# Mutating a minibinder against 6-carboxy-5,6,7,8-tetrahydropterin synthase

The binder covered a patch of strands and loops, edged by helices, on bacterial 6-carboxy-5,6,7,8-tetrahydropterin synthase. This surface mixes small residues, amides and aromatic rings with several charged side chains. All structures and binding effects described here were computed, and however believable, they remain unmeasured predictions.

Target sequence: MYNTNNMNGPFLTKVFYFNAAHQYGHHEWSDEKNWEVFGPDSKIHGHNYTLEVMVSGSINPETGFIVDLLQLKDIVQKNVIDILDHTQFDVEVDWFQDKQPSSENLVIFIWEQIIKDFDSNSLHRIRLHETATIFTDYYGPG

Starting binder, 72 residues: SEARREEVARELEQLAALVAFQLSMIDDPDNPPPVDPDLDAGLTPEQQRERRIAKVRAAQGKRLPRILAKLQ

The two are predicted to dock like this:
Amino acid sequence: MYNTNNMNGPFLTKVFYFNAAHQYGHHEWSDEKNWEVFGPDSKIHGHNYTLEVMVSGSINPETGFIVDLLQLKDIVQKNVIDILDHTQFDVEVDWFQDKQPSSENLVIFIWEQIIKDFDSNSLHRIRLHETATIFTDYYGPG
Amino acid sequence: SEARREEVARELEQLAALVAFQLSMIDDPDNPPPVDPDLDAGLTPEQQRERRIAKVRAAQGKRLPRILAKLQ
Repeated sequence: MYNTNNMNGPFLTKVFYFNAAHQYGHHEWSDEKNWEVFGPDSKIHGHNYTLEVMVSGSINPETGFIVDLLQLKDIVQKNVIDILDHTQFDVEVDWFQDKQPSSENLVIFIWEQIIKDFDSNSLHRIRLHETATIFTDYYGPG
Repeated sequence: SEARREEVARELEQLAALVAFQLSMIDDPDNPPPVDPDLDAGLTPEQQRERRIAKVRAAQGKRLPRILAKLQ
């Protein structure tokens, strides 16, 4: 049986960029304990992030497109980039009050922000690069 | 109260560290900011740098009043 829910594509990826900072830790721990557990990550630092948003969908036979790219761009700009860019998101974004500001948690937040206005059946994967050599993939909750 | 002043002092130090970090990333030769073809289209390198500095200043301007309001 073939999988028809866009498992094989086609896929389209739009790339976005933002700068953000974060600091790992627990407010109830001493500075010494936070340093023991998180090391340098217990100090403010950040990244020039690259965000890949991969979408899928049926090809519209009249246009050949699977997505409205302007709509996708506007949604990601409003719901993700405008919220995260040039912030310290562990402080400035309430979603992180009870979560460490890891890339693993950040991709979940980004997914949730996108699907507020974008069709969740069309969103296939988020890939977030925190450095040139480290990225985190998320395919949604299931 | 003294607890409020201590909290505000810590947050101001944290904001200063954030601003210093963001400014250092603009000119970091090892990890330069990527050129954004939408935002940087038609801009010279000097104009791109000024856009990034302006963004840091705007972010500080948004956060600073929130921190100071805690002294109320």

In the starting model, the binder's first helix presented Q14, L18, F21, Q22 and M25 to the target. Its loop contributed P34, D36 and D38, and its second helix K55 and R63. Each trial mutated the best design so far, the incumbent, and was compared with it. Target residues are labelled as such, and all others belong to the binder.

## Trial 1: M25F

M25F, in the first helix, ranked worse. Methionine had rested against target H47 and N48, whereas the mutant could not be placed reliably. A rigid ring may fit poorly where a flexible chain had lain.

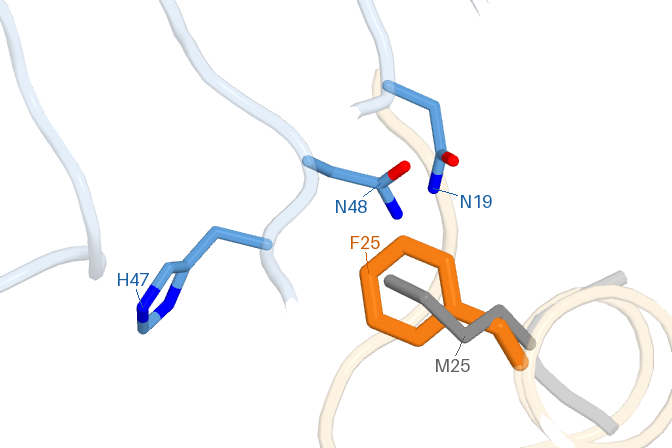
M25F near target N19, H47 and N48, with the old side chain gray, the new one orange and target residues blue. Here and below, any dashes link polar atoms that lie close in one sampled model; the discussion ignores those that don't recur across predictions.

## Trial 2: Q22E and R63W

The calculation disfavored Q22E with R63W, one mutation in each helix. Q22 had hydrogen-bonded to the backbone of target H86, and R63 had formed a salt bridge with target E92. The mutant's placement was uncertain, and neither change could be blamed alone.

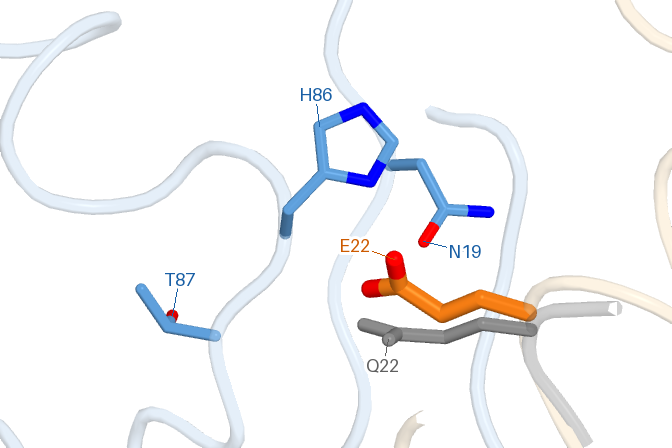
Q22E beside target N19, H86 and T87.

## Trial 3: A17D

A17D left the ranking about level and was not kept. This first-helix alanine had only grazed target I44, and aspartate found no lasting partner, suggesting a position at the margin of the interface.

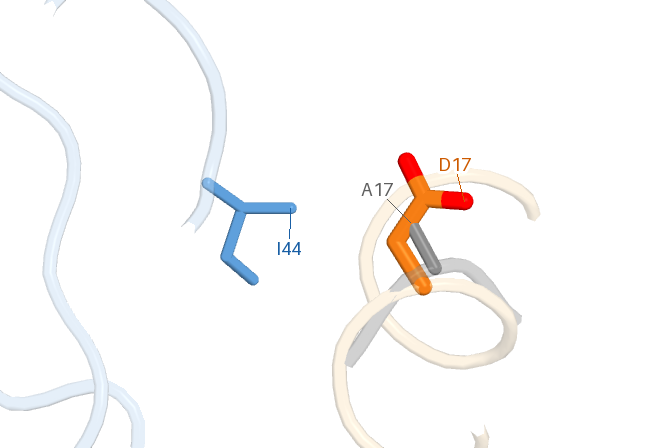
A17D with target I44.

## Trial 4: Q22F

Q22F ranked better and became the incumbent. Glutamine's hydrogen bond to the backbone of target H86 gave way to a ring packed against target N19, A20, A21, H86 and T87. Bridging strand and loop with one broad side chain probably outweighed the lost bond. Meanwhile, R63 traded its packing against target E92 for a hydrogen bond to the backbone of target H86.

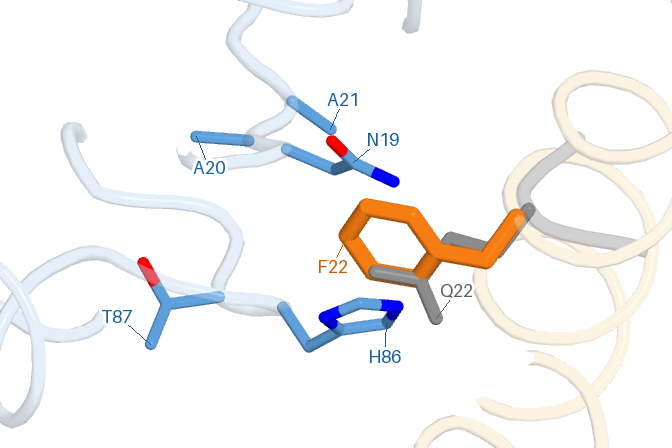
Q22F among target N19, A20, A21, H86 and T87.

## Trial 5: L18D

L18D ranked far worse. The first-helix leucine had lain against target I44 and Q88, and with aspartate no dependable binding geometry emerged. A short carboxylate would offer less nonpolar surface and be costly to shield from water.

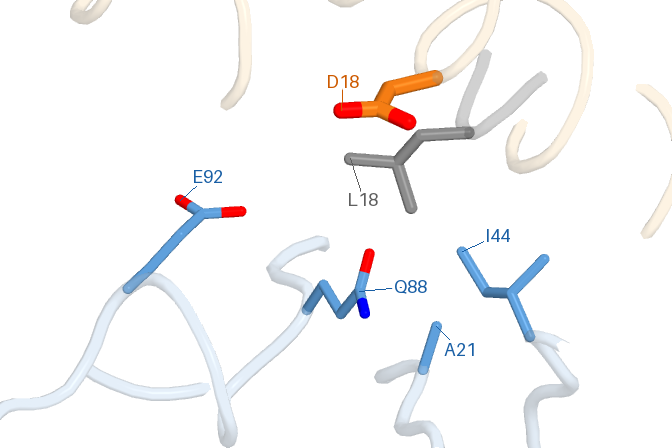
L18D near target A21, I44, Q88 and E92.

## Trial 6: P32Q and D36E

The loop mutations P32Q and D36E were together disfavored. Residue 32 brushed target N48 in either form, but E36 scarcely met target Y17, against which aspartate had packed. D38 also lost a salt bridge to target K14. Since charge was conserved, altered loop geometry seemed a likelier cause.

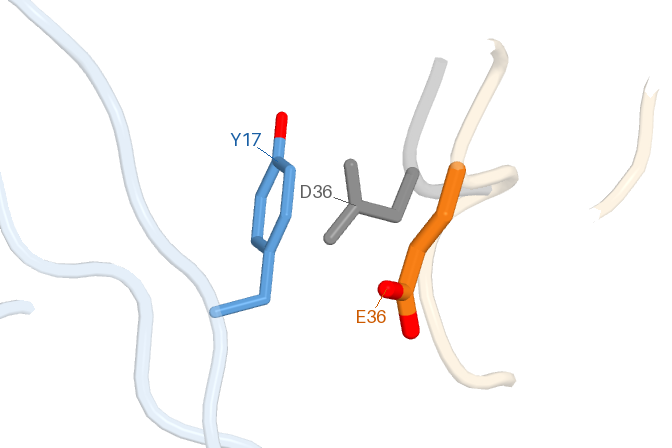
D36E beside target Y17.

## Trial 7: F21Y and M25N

The calculation favored F21Y with M25N, and both first-helix mutations were carried forward. F21 had packed against target A21, H45 and G46. Tyrosine lay against target N19, A21 and G46, adding hydrogen bonds to target N19 and the backbone of target G46 and H47.

N25 exchanged methionine's packing for its own hydrogen bond to target N19. P34 gained contact with target N48, while F22 lost target A21. Satisfying the strands' polar groups plausibly helped, though the two contributions were not separated.

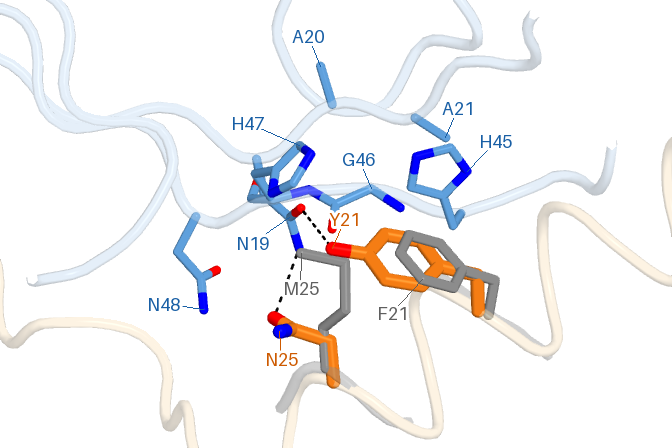
F21Y and M25N with target N19 to A21 and H45 to N48.

## Trial 8: I53L

I53L, in the second helix, ranked better and was retained. Neither side chain made sustained contact with the target, but N25 gained a hydrogen bond to target N48. Any benefit was probably indirect, perhaps through the binder's internal packing.

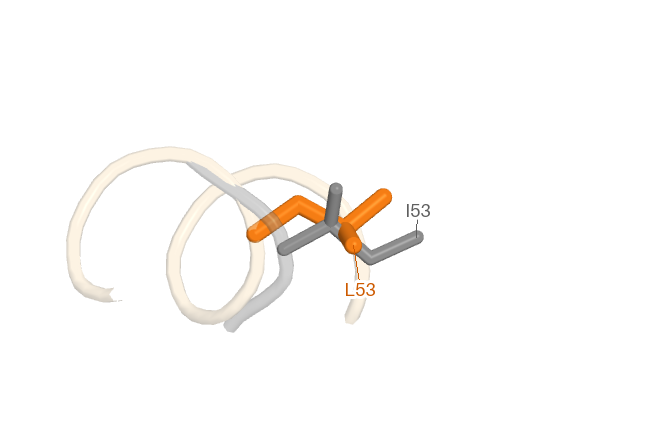
I53L, with no target residue close enough to draw.

## Trial 9: A17N

With A17N, the design ranked worse. Asparagine skimmed target I44 much as alanine had, so the contacts did not explain the decline.

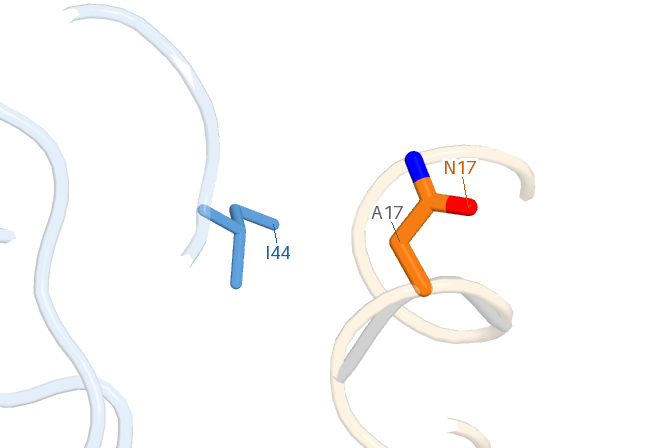
A17N with target I44.

## Trial 10: L39E

The loop mutation L39E made little difference, and the incumbent stayed. Leucine had no regular partner, and glutamate only just reached target Q77, as might be expected of an exposed position. Y21 picked up packing against target A21 without evident benefit.

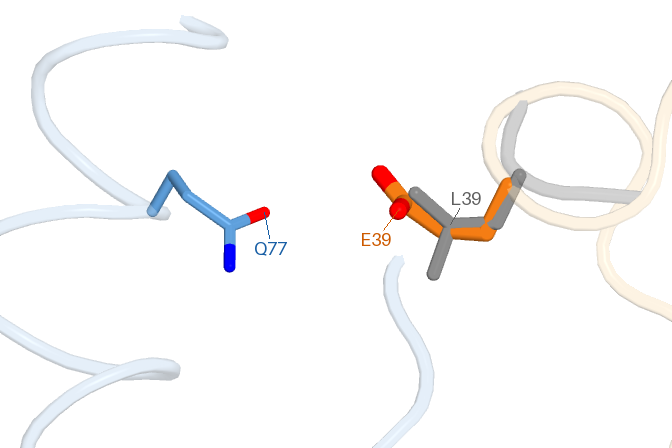
L39E near target Q77.

## Trial 11: L18I and D36G

L18I with D36G was strongly disfavored. Isoleucine touched target A21 and I44 as well as leucine's partner, target Q88, but glycine gave up most of the contact with target Y17. Y21 and F22 gained packing against target A21, although Y21 lost it against target N19. Either a β-branched residue in the helix or a more flexible loop could have outweighed the added contacts.

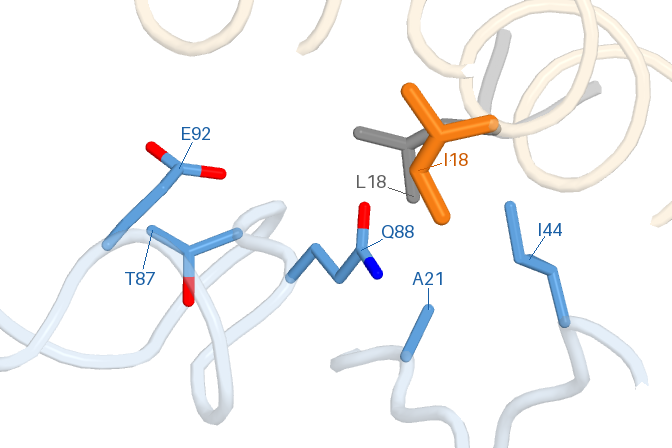
L18I among target A21, I44, T87, Q88 and E92.

## Trial 12: F22E and D38K

Combining F22E and D38K ranked far worse. Glutamate hydrogen-bonded to target H86 but abandoned the ring's packing against target N19, A20 and T87. In the loop, lysine lost aspartate's salt bridge to target K14 and its contact with target K73. Reduced packing and a positive charge near two lysines were both plausible costs.

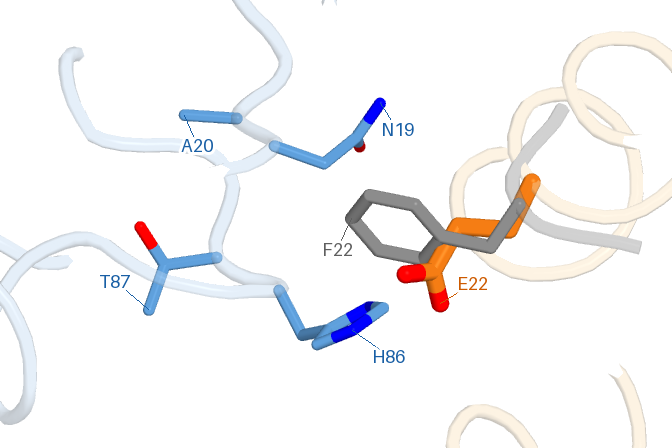
F22E beside target N19, A20, H86 and T87.

## Trial 13: D36L

The calculation strongly disfavored D36L. Aspartate had sat against target Y17, while leucine held no stable contact. The binder shifted, separating F22 from target A20 and breaking the salt bridge between D38 and target K14. This single mutation suggested that aspartate helps set the loop's shape, as its short carboxylate often does in turns.

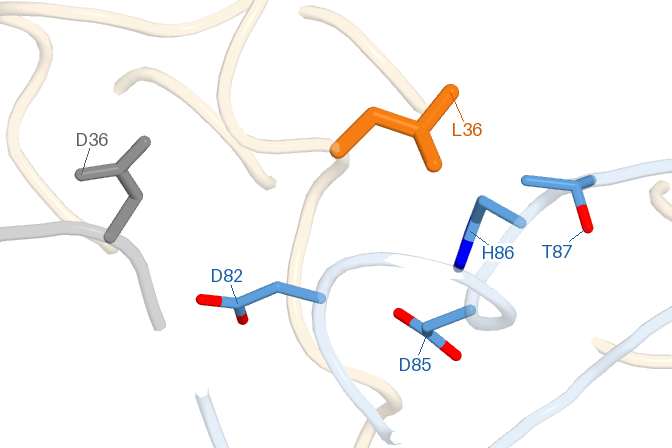
D36L, with the old binder laid onto the new pose, near target D82, D85, H86 and T87.

## Trial 14: L18E and A59L

L18E and A59L together ranked far worse. Glutamate kept leucine's contact with target Q88 and hydrogen-bonded to its backbone, but brought negative charge close to target E92. In the second helix, A59 had packed against target H86, which the larger leucine merely brushed. Repulsion, poor fit or both may have been responsible.

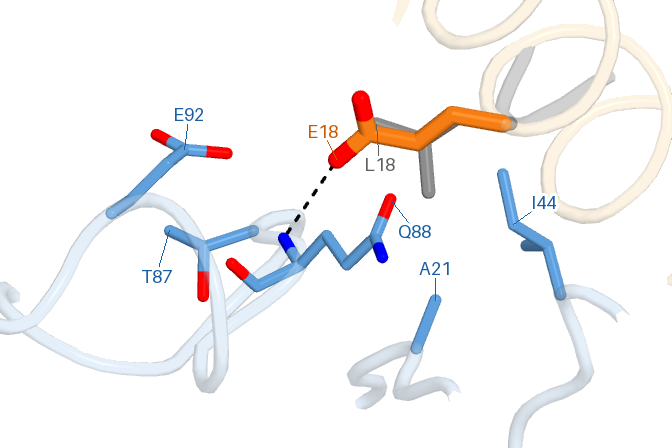
L18E among target A21, I44, T87, Q88 and E92.

## Trial 15: D36E and K55E

Pairing D36E with K55E was heavily disfavored. The two positions still packed against target Y17 and H86, respectively, but reversing the second-helix charge removed the salt bridge to target D85. D38 again lost its bridge to target K14. Weaker charge pairing was a reasonable explanation, though neither mutation was isolated.

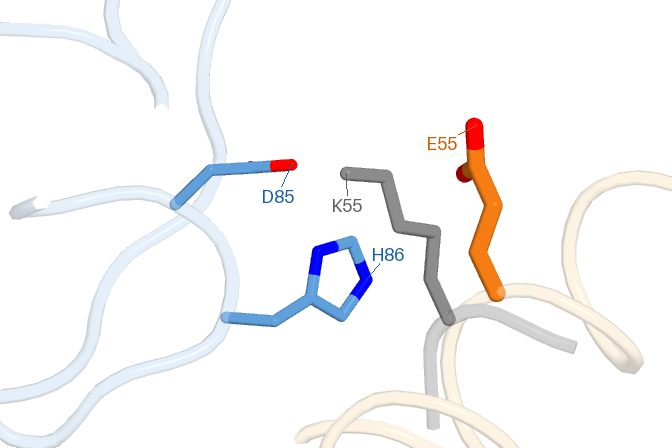
K55E beside target D85 and H86.

## Trial 16: P29K and V35F

P29K with V35F ranked better, and both loop mutations entered the incumbent. Residue 29 had no persistent target contact before or after, and residue 35 only grazed target Y17 in either form. The contacts revealed neither the reason nor which mutation mattered.

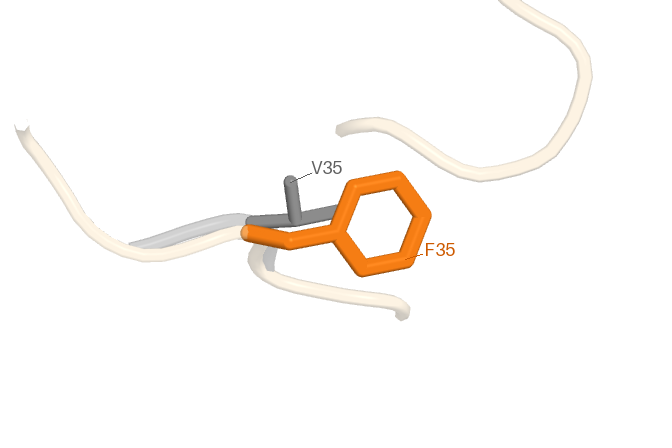
V35F, with no target residue close enough to draw.

## Trial 17: P33F

The calculation disfavored P33F. Proline had hardly touched target N48, whereas phenylalanine packed against target Y17, F18, N19 and N48. However, target N48 lost both its hydrogen bond with the P32 backbone and its packing with P34. Proline's restricted backbone may have been worth more, by positioning its neighbors, than the added surface.

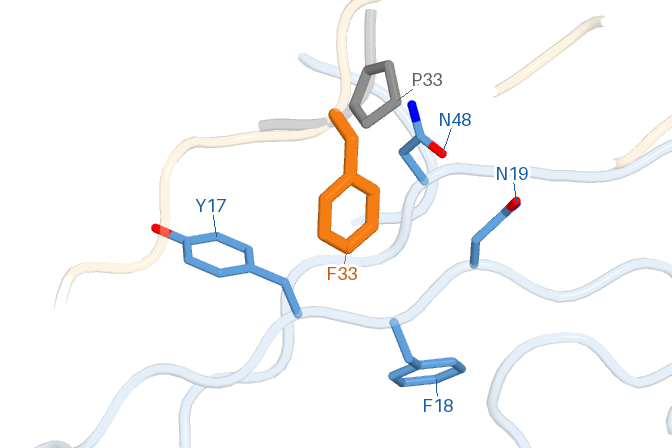
P33F against target Y17, F18, N19 and N48.

## Trial 18: P33L and K55L

With P33L and K55L, the design ranked far worse. L33 packed against target N48, but P32 and P34 again lost their hold on that residue. L55 stayed against target H86 without lysine's salt bridge to target D85, and Y21 lost its bond to the backbone of target G46. New hydrogen bonds from Q60 to target H86 and E92 apparently did not compensate.

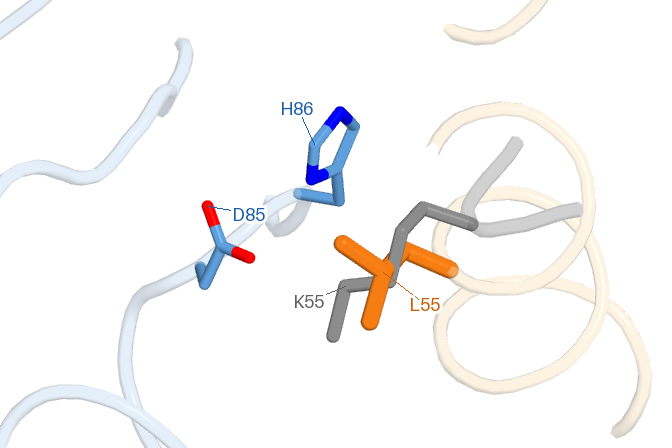
K55L beside target D85 and H86.

## Trial 19: R63I

R63I ranked about the same and was not adopted. Isoleucine preserved the packing against target E92 without arginine's salt bridge, suggesting that this charge pair contributed little overall.

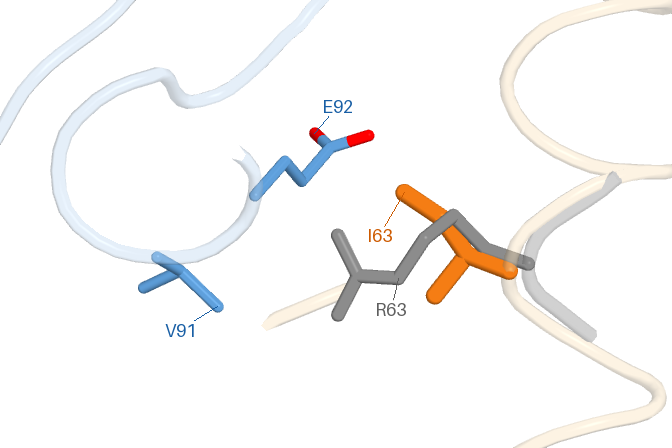
R63I near target V91 and E92.

## The final design

The best design came from trial 16 and carried F21Y, Q22F, M25N, P29K, V35F and I53L. It ranked far better than the start, with a confidently predicted interface.

Final sequence: SEARREEVARELEQLAALVAYFLSNIDDKDNPPPFDPDLDAGLTPEQQRERRLAKVRAAQGKRLPRILAKLQ

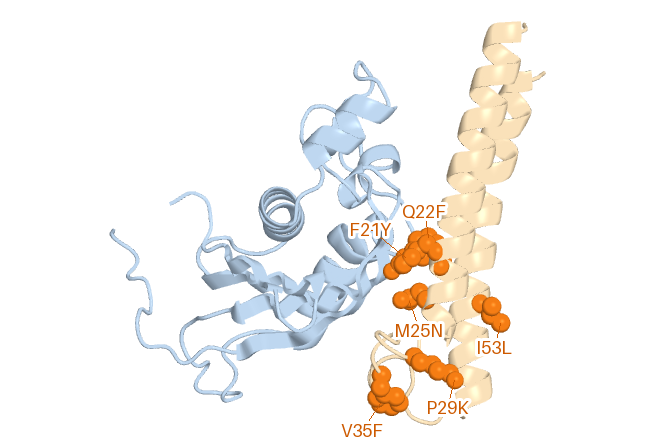
The final complex, with the target pale blue, the binder pale orange and side chains that differ from the start as orange spheres.

## What this target wants from a binder

In the first helix, the predictions favored an aromatic ring at 22, spanning target N19, A20, H86 and T87. Beside it, they favored Y21 and N25 as a pair, hydrogen-bonding to the target's strand backbone and asparagines. Leucine was preferred at 18, against target Q88.

In the loop, the preferred pattern was proline at 33, with its neighbors against target N48, and aspartates at 36 and 38, facing target Y17 and target K14 and K73, respectively. In the second helix, it was lysine at 55 opposite target D85 and a small residue at 59 against target H86, although the evidence for 38, 55 and 59 came only from paired mutations. L53 and the K29/F35 pair were favored despite little direct contact.

The predictions argued against acids at 18 or 22, a bulky ring at 25, reversed charges at 38 or 55, and replacing P33 or D36. Extra contacts were not favored when they came at the expense of the loop's existing ones.